The binder covers a strand edge and neighboring loops of a Bacteroides DUF4468 domain-containing protein. On this surface, a turn carrying methionine and leucine leads into a strand with exposed backbone, and an arginine projects from a nearby loop.

Target sequence: MCRVLEDKDNGVIQVKTEKEFSISVGMGLKCIYKYEYLTKFRFKDNKYKIEIYDINCVSAEQTGAGKVYSVPLIPYFTGDNVPDTKKMGRGISKKKAIEMMDELRAEFNTILTQYNKFISIEDDF

The starting design is an 86-residue minibinder with four helices and one short strand.

Starting sequence: GGVEEFINVALKIAKKEEGIDEEDFKLLYSILKDLFKKIGVSGRITKKKLEKVKKKKNKFFKSNFIEIEDEEYLLEMLYRAAELLN

Predicted structure:
Amino acid sequence: MCRVLEDKDNGVIQVKTEKEFSISVGMGLKCIYKYEYLTKFRFKDNKYKIEIYDINCVSAEQTGAGKVYSVPLIPYFTGDNVPDTKKMGRGISKKKAIEMMDELRAEFNTILTQYNKFISIEDDF
Amino acid sequence: GGVEEFINVALKIAKKEEGIDEEDFKLLYSILKDLFKKIGVSGRITKKKLEKVKKKKNKFFKSNFIEIEDEEYLLEMLYRAAELLN
């Protein structure tokens, strides 16, 4: 699901994205892990900047535990840390958390690459 | 006890069949324990009690963000554990 916030006075568009991973854990079962992130576009002086931030695994409704809980994922994209796997949904193995994070990195790289291509095409006309 | 021993046996069978690592084993144990608790199944786990599990598991899994990828395999692991323990 995408929610768009626009601030024309500051040249800002912000999009909230919510997605799911469905990950096999054995015995014919898959666990669903929800995540969300913000993509901010800033436009100034014929330049643009894209930032992806507030990346969270949203866990409370995933666990059925009745707690609202978000696990920030930014530290894991800087390459510094293994995710806090006990707080992602009902928990997740470190190996599968790393696989999920790798797929998420690829998604973010695709987003950044596609916007660069789009803007470059528009400028060349 | 009964439920905990049953779950361990079922997961050991599955581990032998597909190579479940220790962390996934612990996750699956937690899931199955909560399932049996939620549907009110306790004591010695027989094939008759597993028919109740078969009927009620889908609601539990859906409410807990768990999809059934292979229902036949899931049930096979549970029924094999019941056969070994009974």

Every structure here, and every gain, loss or neutral effect, is computed rather than measured. Each round applies substitutions to the working design, the best binder so far, and only improvements are carried forward. Target residues are labeled as such, and all others belong to the binder.

## Round 1: Leu28 and Phe65

The predicted outcome of p.Leu28Phe with p.Phe65His is a large loss of target engagement. In helix 2, Phe28 adds a contact with target Leu29, while Leu11 and Leu32 lose target Met27. In the loop before the binder's strand, His65 keeps the backbone bond to target Ile32 but trades target Lys34 for target Ala60. Crowding at 28 or a more polar ring at 65 could be responsible.

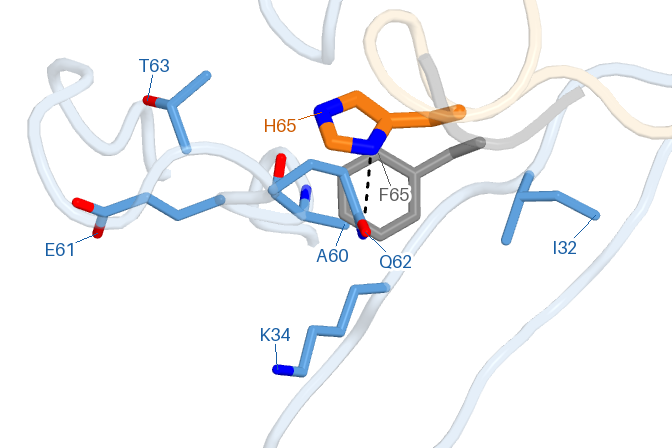
The p.Phe65His site, with the old side chain gray, the new one orange, and target residues including Ile32, Lys34 and Ala60 blue. These views use one predicted model apiece and draw its polar contacts as dashes; the text follows the consensus of the predictions, so the two can differ.

## Round 2: Asp24 and Leu74

The expected effect of p.Asp24Lys with p.Leu74Phe is stronger binding. In helix 2, Asp24 makes a salt bridge with target Lys96; Lys24 instead hydrogen-bonds to the backbone of target Ser24 and rests against target Val25. In helix 4, Phe74 retains target Met27 and also reaches target Leu29. Both plausibly enclose the target's turn more fully, though their contributions cannot be separated. Both enter the working design.

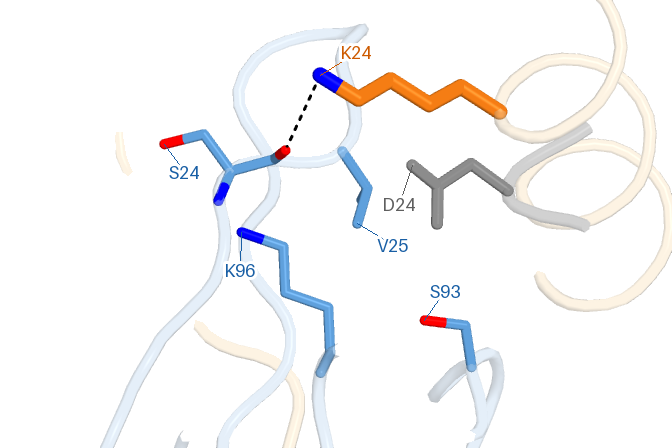
The p.Asp24Lys site with target Ser24, Val25, Ser93 and Lys96.

## Round 3: Phe65

Where p.Phe65Gly is made, predicted affinity falls steeply. The backbone bond to target Ile32 survives, but the ring's contacts with target Ile32, Lys34 and Ser59 vanish. Backbone pairing alone seems insufficient here, and glycine may also loosen the loop.

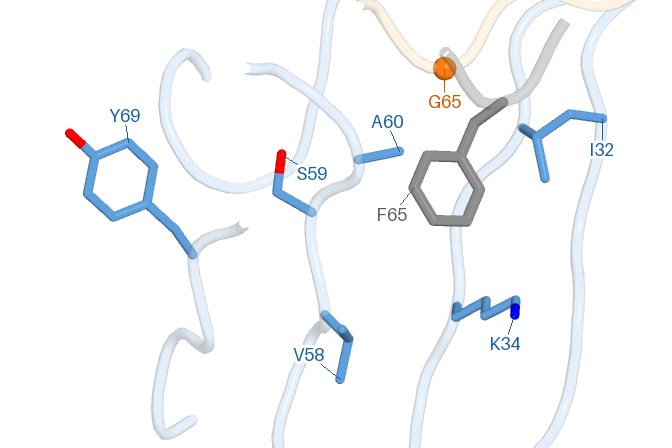
The p.Phe65Gly site with target Ile32, Lys34, Ser59 and their neighbors.

## Round 4: Phe61

For p.Phe61Ile, the computed outcome is a loss of engagement. Phe61, in helix 3, lies against target Leu29. Isoleucine finds no stable target contact, and Ile66 also loses target Leu29. A side chain branched close to the backbone may fit this helix poorly.

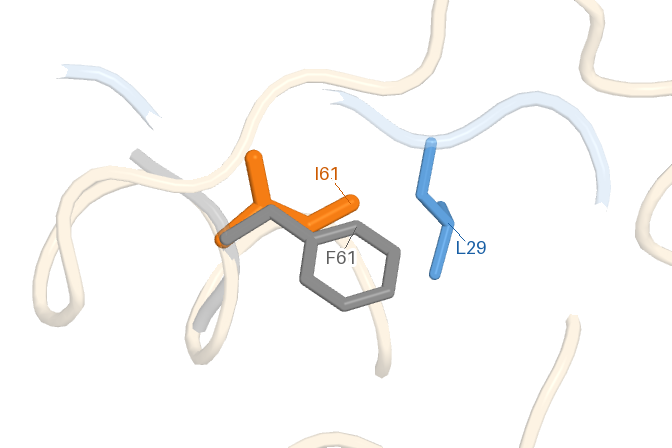
The p.Phe61Ile site beside target Leu29.

## Round 5: Glu18

With p.Glu18Met, binding is expected to get much weaker. Glu18, in helix 1, touches target Gly26 and hydrogen-bonds to the backbone of target Met27. The variant cannot be placed reliably on the target, so its contacts are unknown, but methionine would be a poor partner for that bond.

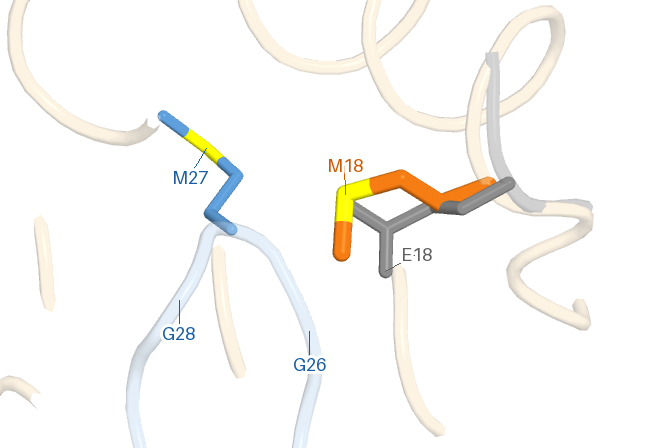
The p.Glu18Met variant laid onto the earlier pose, with target Gly26, Met27 and Gly28.

## Round 6: Phe74

With p.Phe74Met in place, modelled affinity slips. Methionine reaches target Met27 and Leu29 just as phenylalanine does, so the contacts do not explain the loss. A rigid, flat ring may fill this space better than a flexible chain.

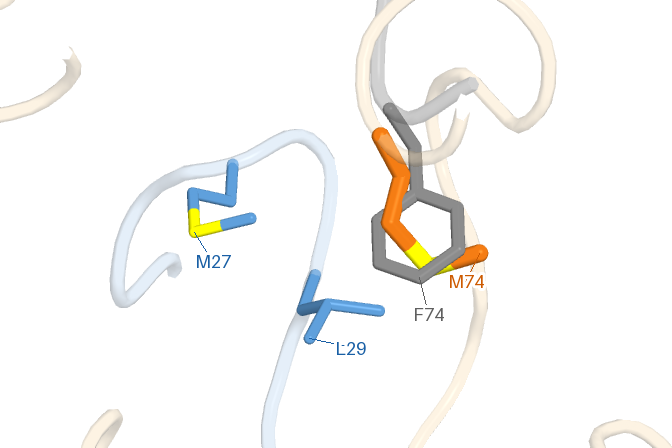
The p.Phe74Met site with target Met27 and Leu29.

## Round 7: Ser63

The predicted result of p.Ser63Gly is a large loss of engagement. Ser63 has no persistent target contact, and the variant yields no trustworthy complex, so contacts offer no explanation. Glycine might destabilize helix 3, which leads toward the binder's strand.

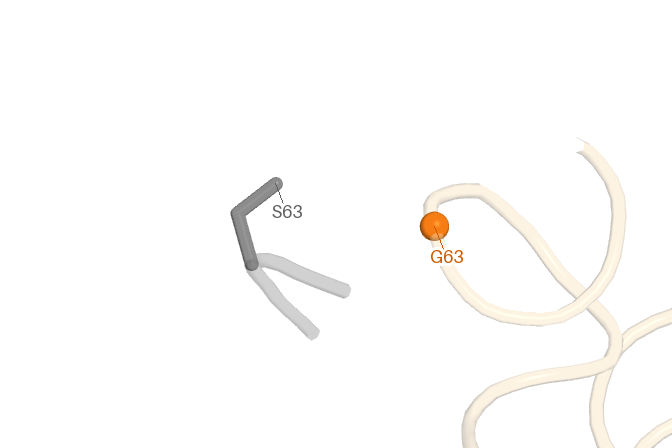
The p.Ser63Gly variant laid onto the earlier pose, with no target residue near enough to draw.

## Round 8: Leu28

The expected effect of p.Leu28Pro is much weaker binding. Leucine covers target Val25, Gly26 and Met27, whereas proline only grazes the valine and methionine. Lys24 also loses its hydrogen bond, and Glu67 its salt bridge to target Lys30. Lacking a backbone amide hydrogen, proline probably distorts helix 2.

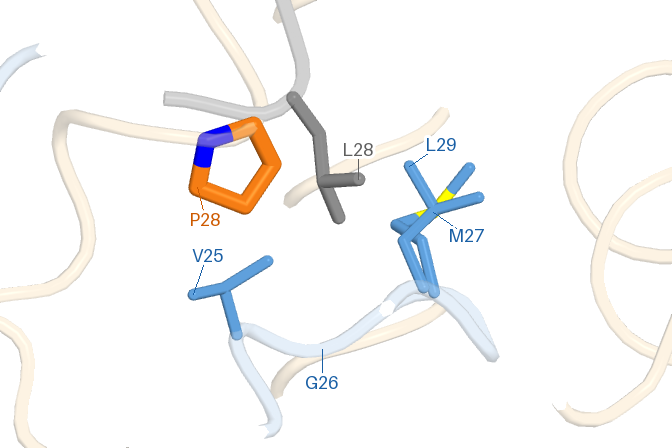
The p.Leu28Pro site with target Val25, Gly26, Met27 and Leu29.

## Round 9: Leu28 and Glu67

Where p.Leu28Phe and p.Glu67Lys are made, predicted affinity drops sharply. No dependable bound arrangement emerges. Glu67, on the binder's strand, sits near target Glu20 but forms a salt bridge with target Lys30, which lysine would repel. Phe28 also features in round 1's loss, however, so the charge reversal cannot be singled out.

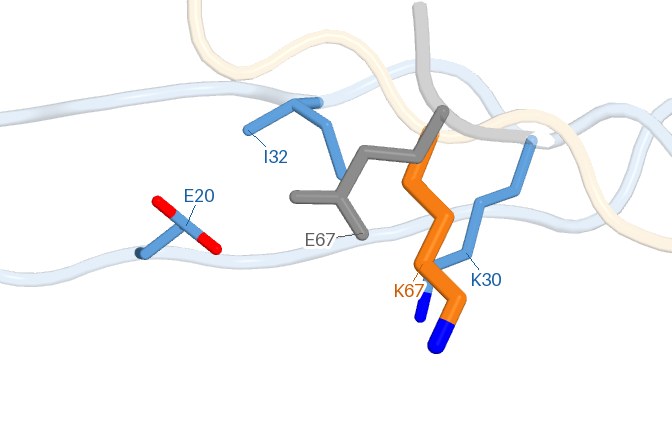
The p.Glu67Lys site laid onto the earlier pose, with target Glu20, Lys30 and Ile32.

## Round 10: Asn64

The computed outcome of p.Asn64Arg is poorer engagement. Asn64, in helix 3, hydrogen-bonds to target Arg90. Arginine instead meets target Gln62 and Gly66 and bonds to the backbone of target Gly64. Leu27 and Ser30 also lose target Arg90, suggesting that a second positive charge disturbs the contacts around it.

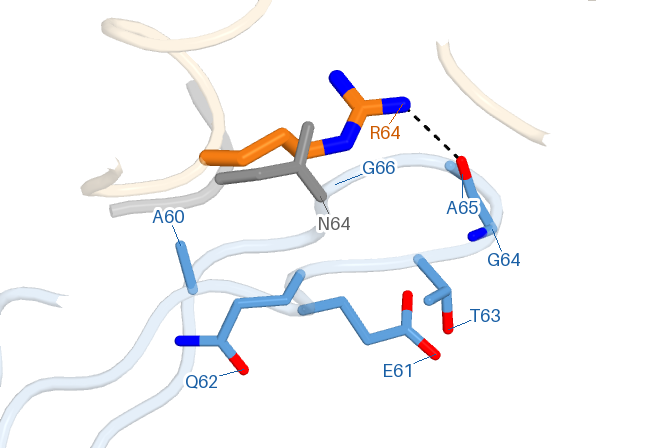
The p.Asn64Arg site with target residues Ala60 through Gly66.

## Round 11: Phe61

With p.Phe61Leu, predicted binding gets neither appreciably stronger nor weaker, and Phe61 stays. Like isoleucine, leucine gives up the contact with target Leu29. That contact therefore seems dispensable, and round 4's loss more likely reflects isoleucine's shape or its effect on neighbors.

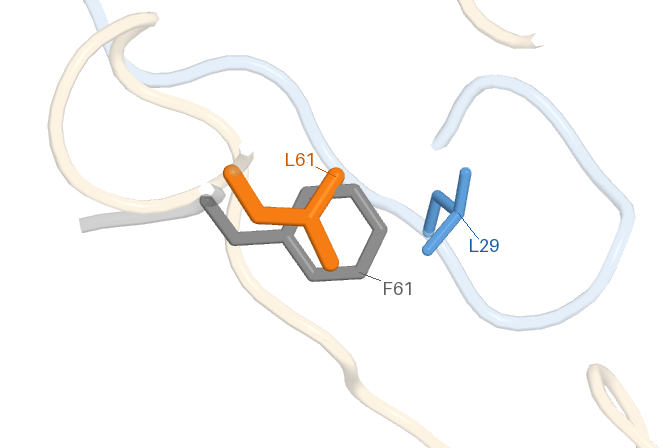
The p.Phe61Leu site beside target Leu29.

## Round 12: Ile66 and Glu67

With p.Ile66Val and p.Glu67Pro, modelled affinity falls a long way. In the working design, Ile66 touches target Leu29 and Glu67 pairs its backbone with target Lys30. The variant's placement is uncertain, but proline would remove the salt bridge and probably disrupt the strand pairing. Valine's share is unknown.

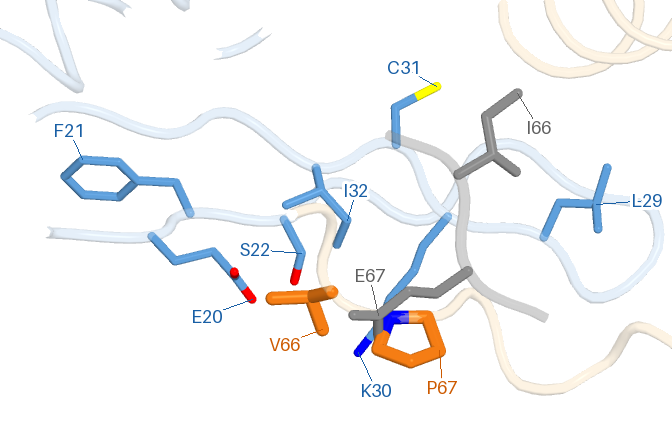
The p.Glu67Pro and p.Ile66Val sites laid onto the earlier pose, with target residues including Leu29, Lys30 and Ile32.

## Round 13: Glu67 and Glu69

The predicted outcome of p.Glu67Phe with p.Glu69Ile is a large loss of engagement. Glu69, in the loop after the strand, normally hydrogen-bonds to target Ser24, while Glu67 offsets the charge of target Lys30. Hydrophobic side chains can do neither job. That may explain the loss, although there is no reliable complex to inspect.

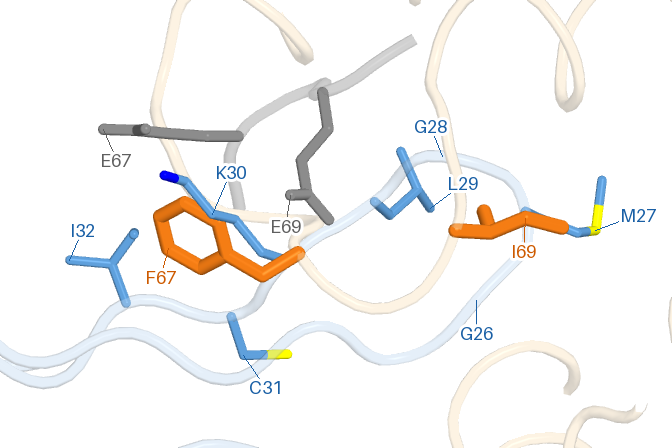
The p.Glu67Phe and p.Glu69Ile sites laid onto the earlier pose, with target Gly26 through Ile32.

## Round 14: Glu18

The expected effect of p.Glu18Gln is that binding stays about the same, so Glu18 remains. Glutamine loses the contact with target Gly26 but preserves the bond to the backbone of target Met27. Taken with round 5, this suggests that hydrogen bonding matters more here than charge.

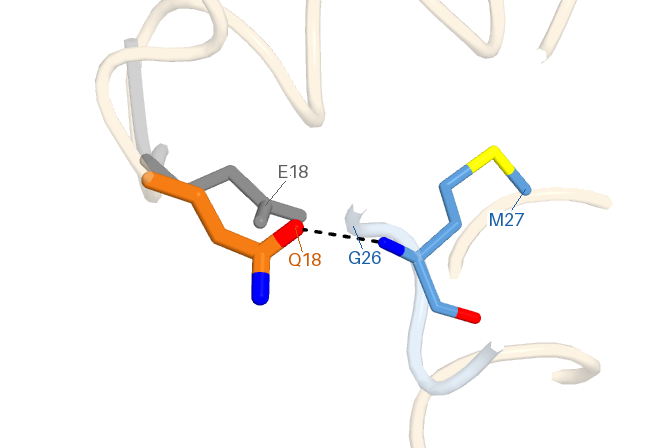
The p.Glu18Gln site with target Gly26 and Met27.

## Round 15: Leu27 and Ile66

Where p.Leu27Val and p.Ile66Val are made, computed affinity slips. Val27, in helix 2, still meets target Val25, Arg90 and Gly91, and Val66 still meets target Leu29. The unchanged partners leave the loss unexplained, though shorter side chains may fit less snugly.

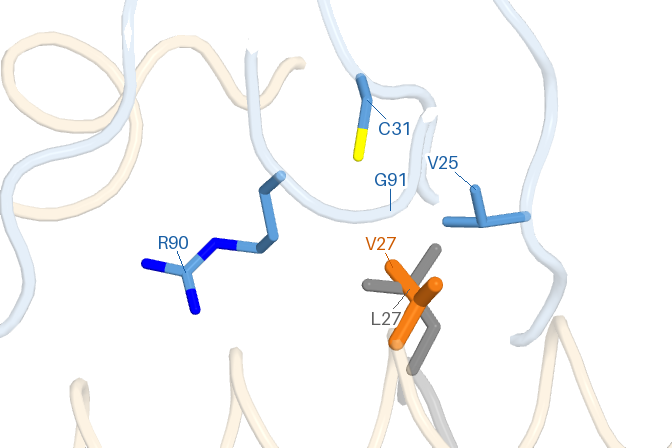
The p.Leu27Val site with target Val25, Cys31, Arg90 and Gly91.

## Round 16: Glu18 and Glu69

For p.Glu18Arg with p.Glu69Trp, the modelled outcome is much poorer engagement. Arg18 loses hold of target Gly26 and Met27. Trp69 keeps the backbone bond to target Gly28 and gains target Leu29, but drops the bond to target Ser24. The binder also shifts on the target, perhaps because both polar anchors are gone.

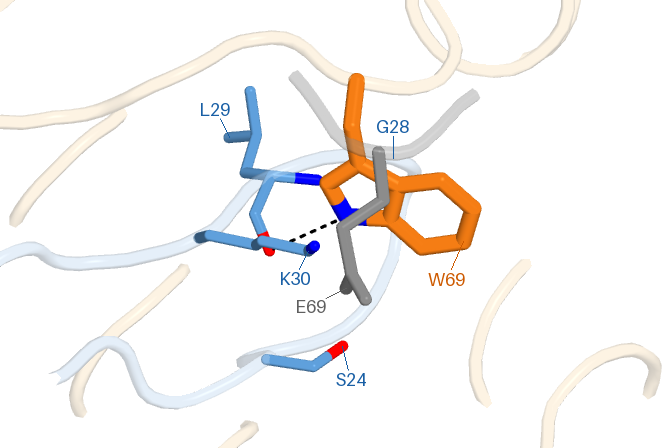
The p.Glu69Trp site with target Ser24, Gly28, Leu29 and Lys30.

## Round 17: Asn64

The predicted effect of p.Asn64Gln is that binding gets stronger. Glutamine keeps the hydrogen bond to target Arg90, adds one to the backbone of target Glu61 and rests against target Gln62. One extra methylene apparently lets a neutral amide bridge two target loops, where arginine reaches only one. The working design takes Gln64.

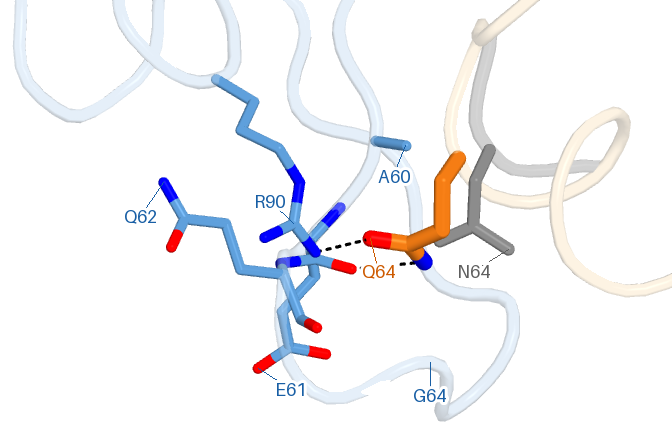
The p.Asn64Gln site with target residues including Glu61, Gln62 and Arg90.

## Round 18: Phe61 and Phe74

With p.Phe61Asp and p.Phe74Tyr, expected affinity drops steeply. Both phenylalanines adjoin target Leu29, and Phe74 also covers target Met27. A carboxylate or hydroxyl could be costly to bury there, but the variant has no credible bound structure and neither substitution is tested alone.

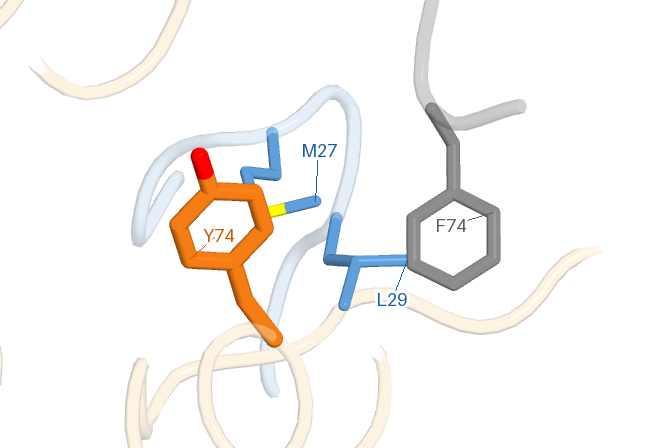
The p.Phe74Tyr site laid onto the earlier pose, with target Met27 and Leu29.

## Round 19: Ala14 and Ile66

The computed outcome of p.Ala14Ile with p.Ile66Ala is a large loss of engagement. Ala14, in helix 1, sits against target Met27, where isoleucine may be too bulky, while Ala66 could leave a gap beside target Leu29. With the variant's position unresolved, either remains possible.

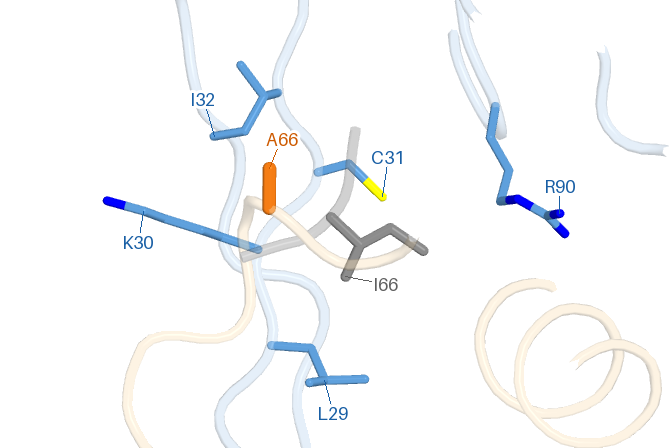
The p.Ile66Ala site laid onto the earlier pose, with target Leu29 through Ile32 and Arg90.

## The resulting design

The best design overall comes from round 17 and carries p.Asp24Lys, p.Asn64Gln and p.Leu74Phe. It is predicted to bind better than the start, with a confidently modelled interface.

Final sequence: GGVEEFINVALKIAKKEEGIDEEKFKLLYSILKDLFKKIGVSGRITKKKLEKVKKKKNKFFKSQFIEIEDEEYFLEMLYRAAELLN

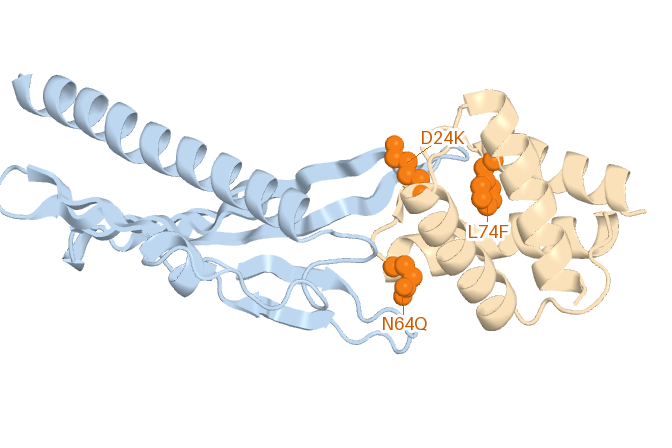
The whole final complex, with the target pale blue, the binder pale orange and side chains that differ from the start as orange spheres.

The predictions favor a hydrophobic enclosure for target Met27 and Leu29. Leu11, Ala14, Leu28, Leu32 and helix 4 surround the methionine, while Ile66 and Ile68 meet the leucine. Position 74 spans both and prefers phenylalanine to methionine. Position 61 accepts phenylalanine or leucine better than isoleucine.

They also favor backbone pairing from positions 65, 67, 69 and 70 to target Ile32, Lys30 and Gly28, supported by phenylalanine at 65 and glutamates at 67 and 69. The preferred polar rim has glutamate or glutamine at 18, glutamine at 64 and lysine at 24, the last introduced only together with Phe74.

The clearest things to avoid in these predictions are glycine at 63 or 65, proline at 28, methionine at 18 and, less severely, arginine at 64. Paired substitutions also argue, less certainly, against enlarging 14 or 28, shortening 27 or 66, replacing the glutamates at 67 and 69, or putting polar groups at 61 and 74.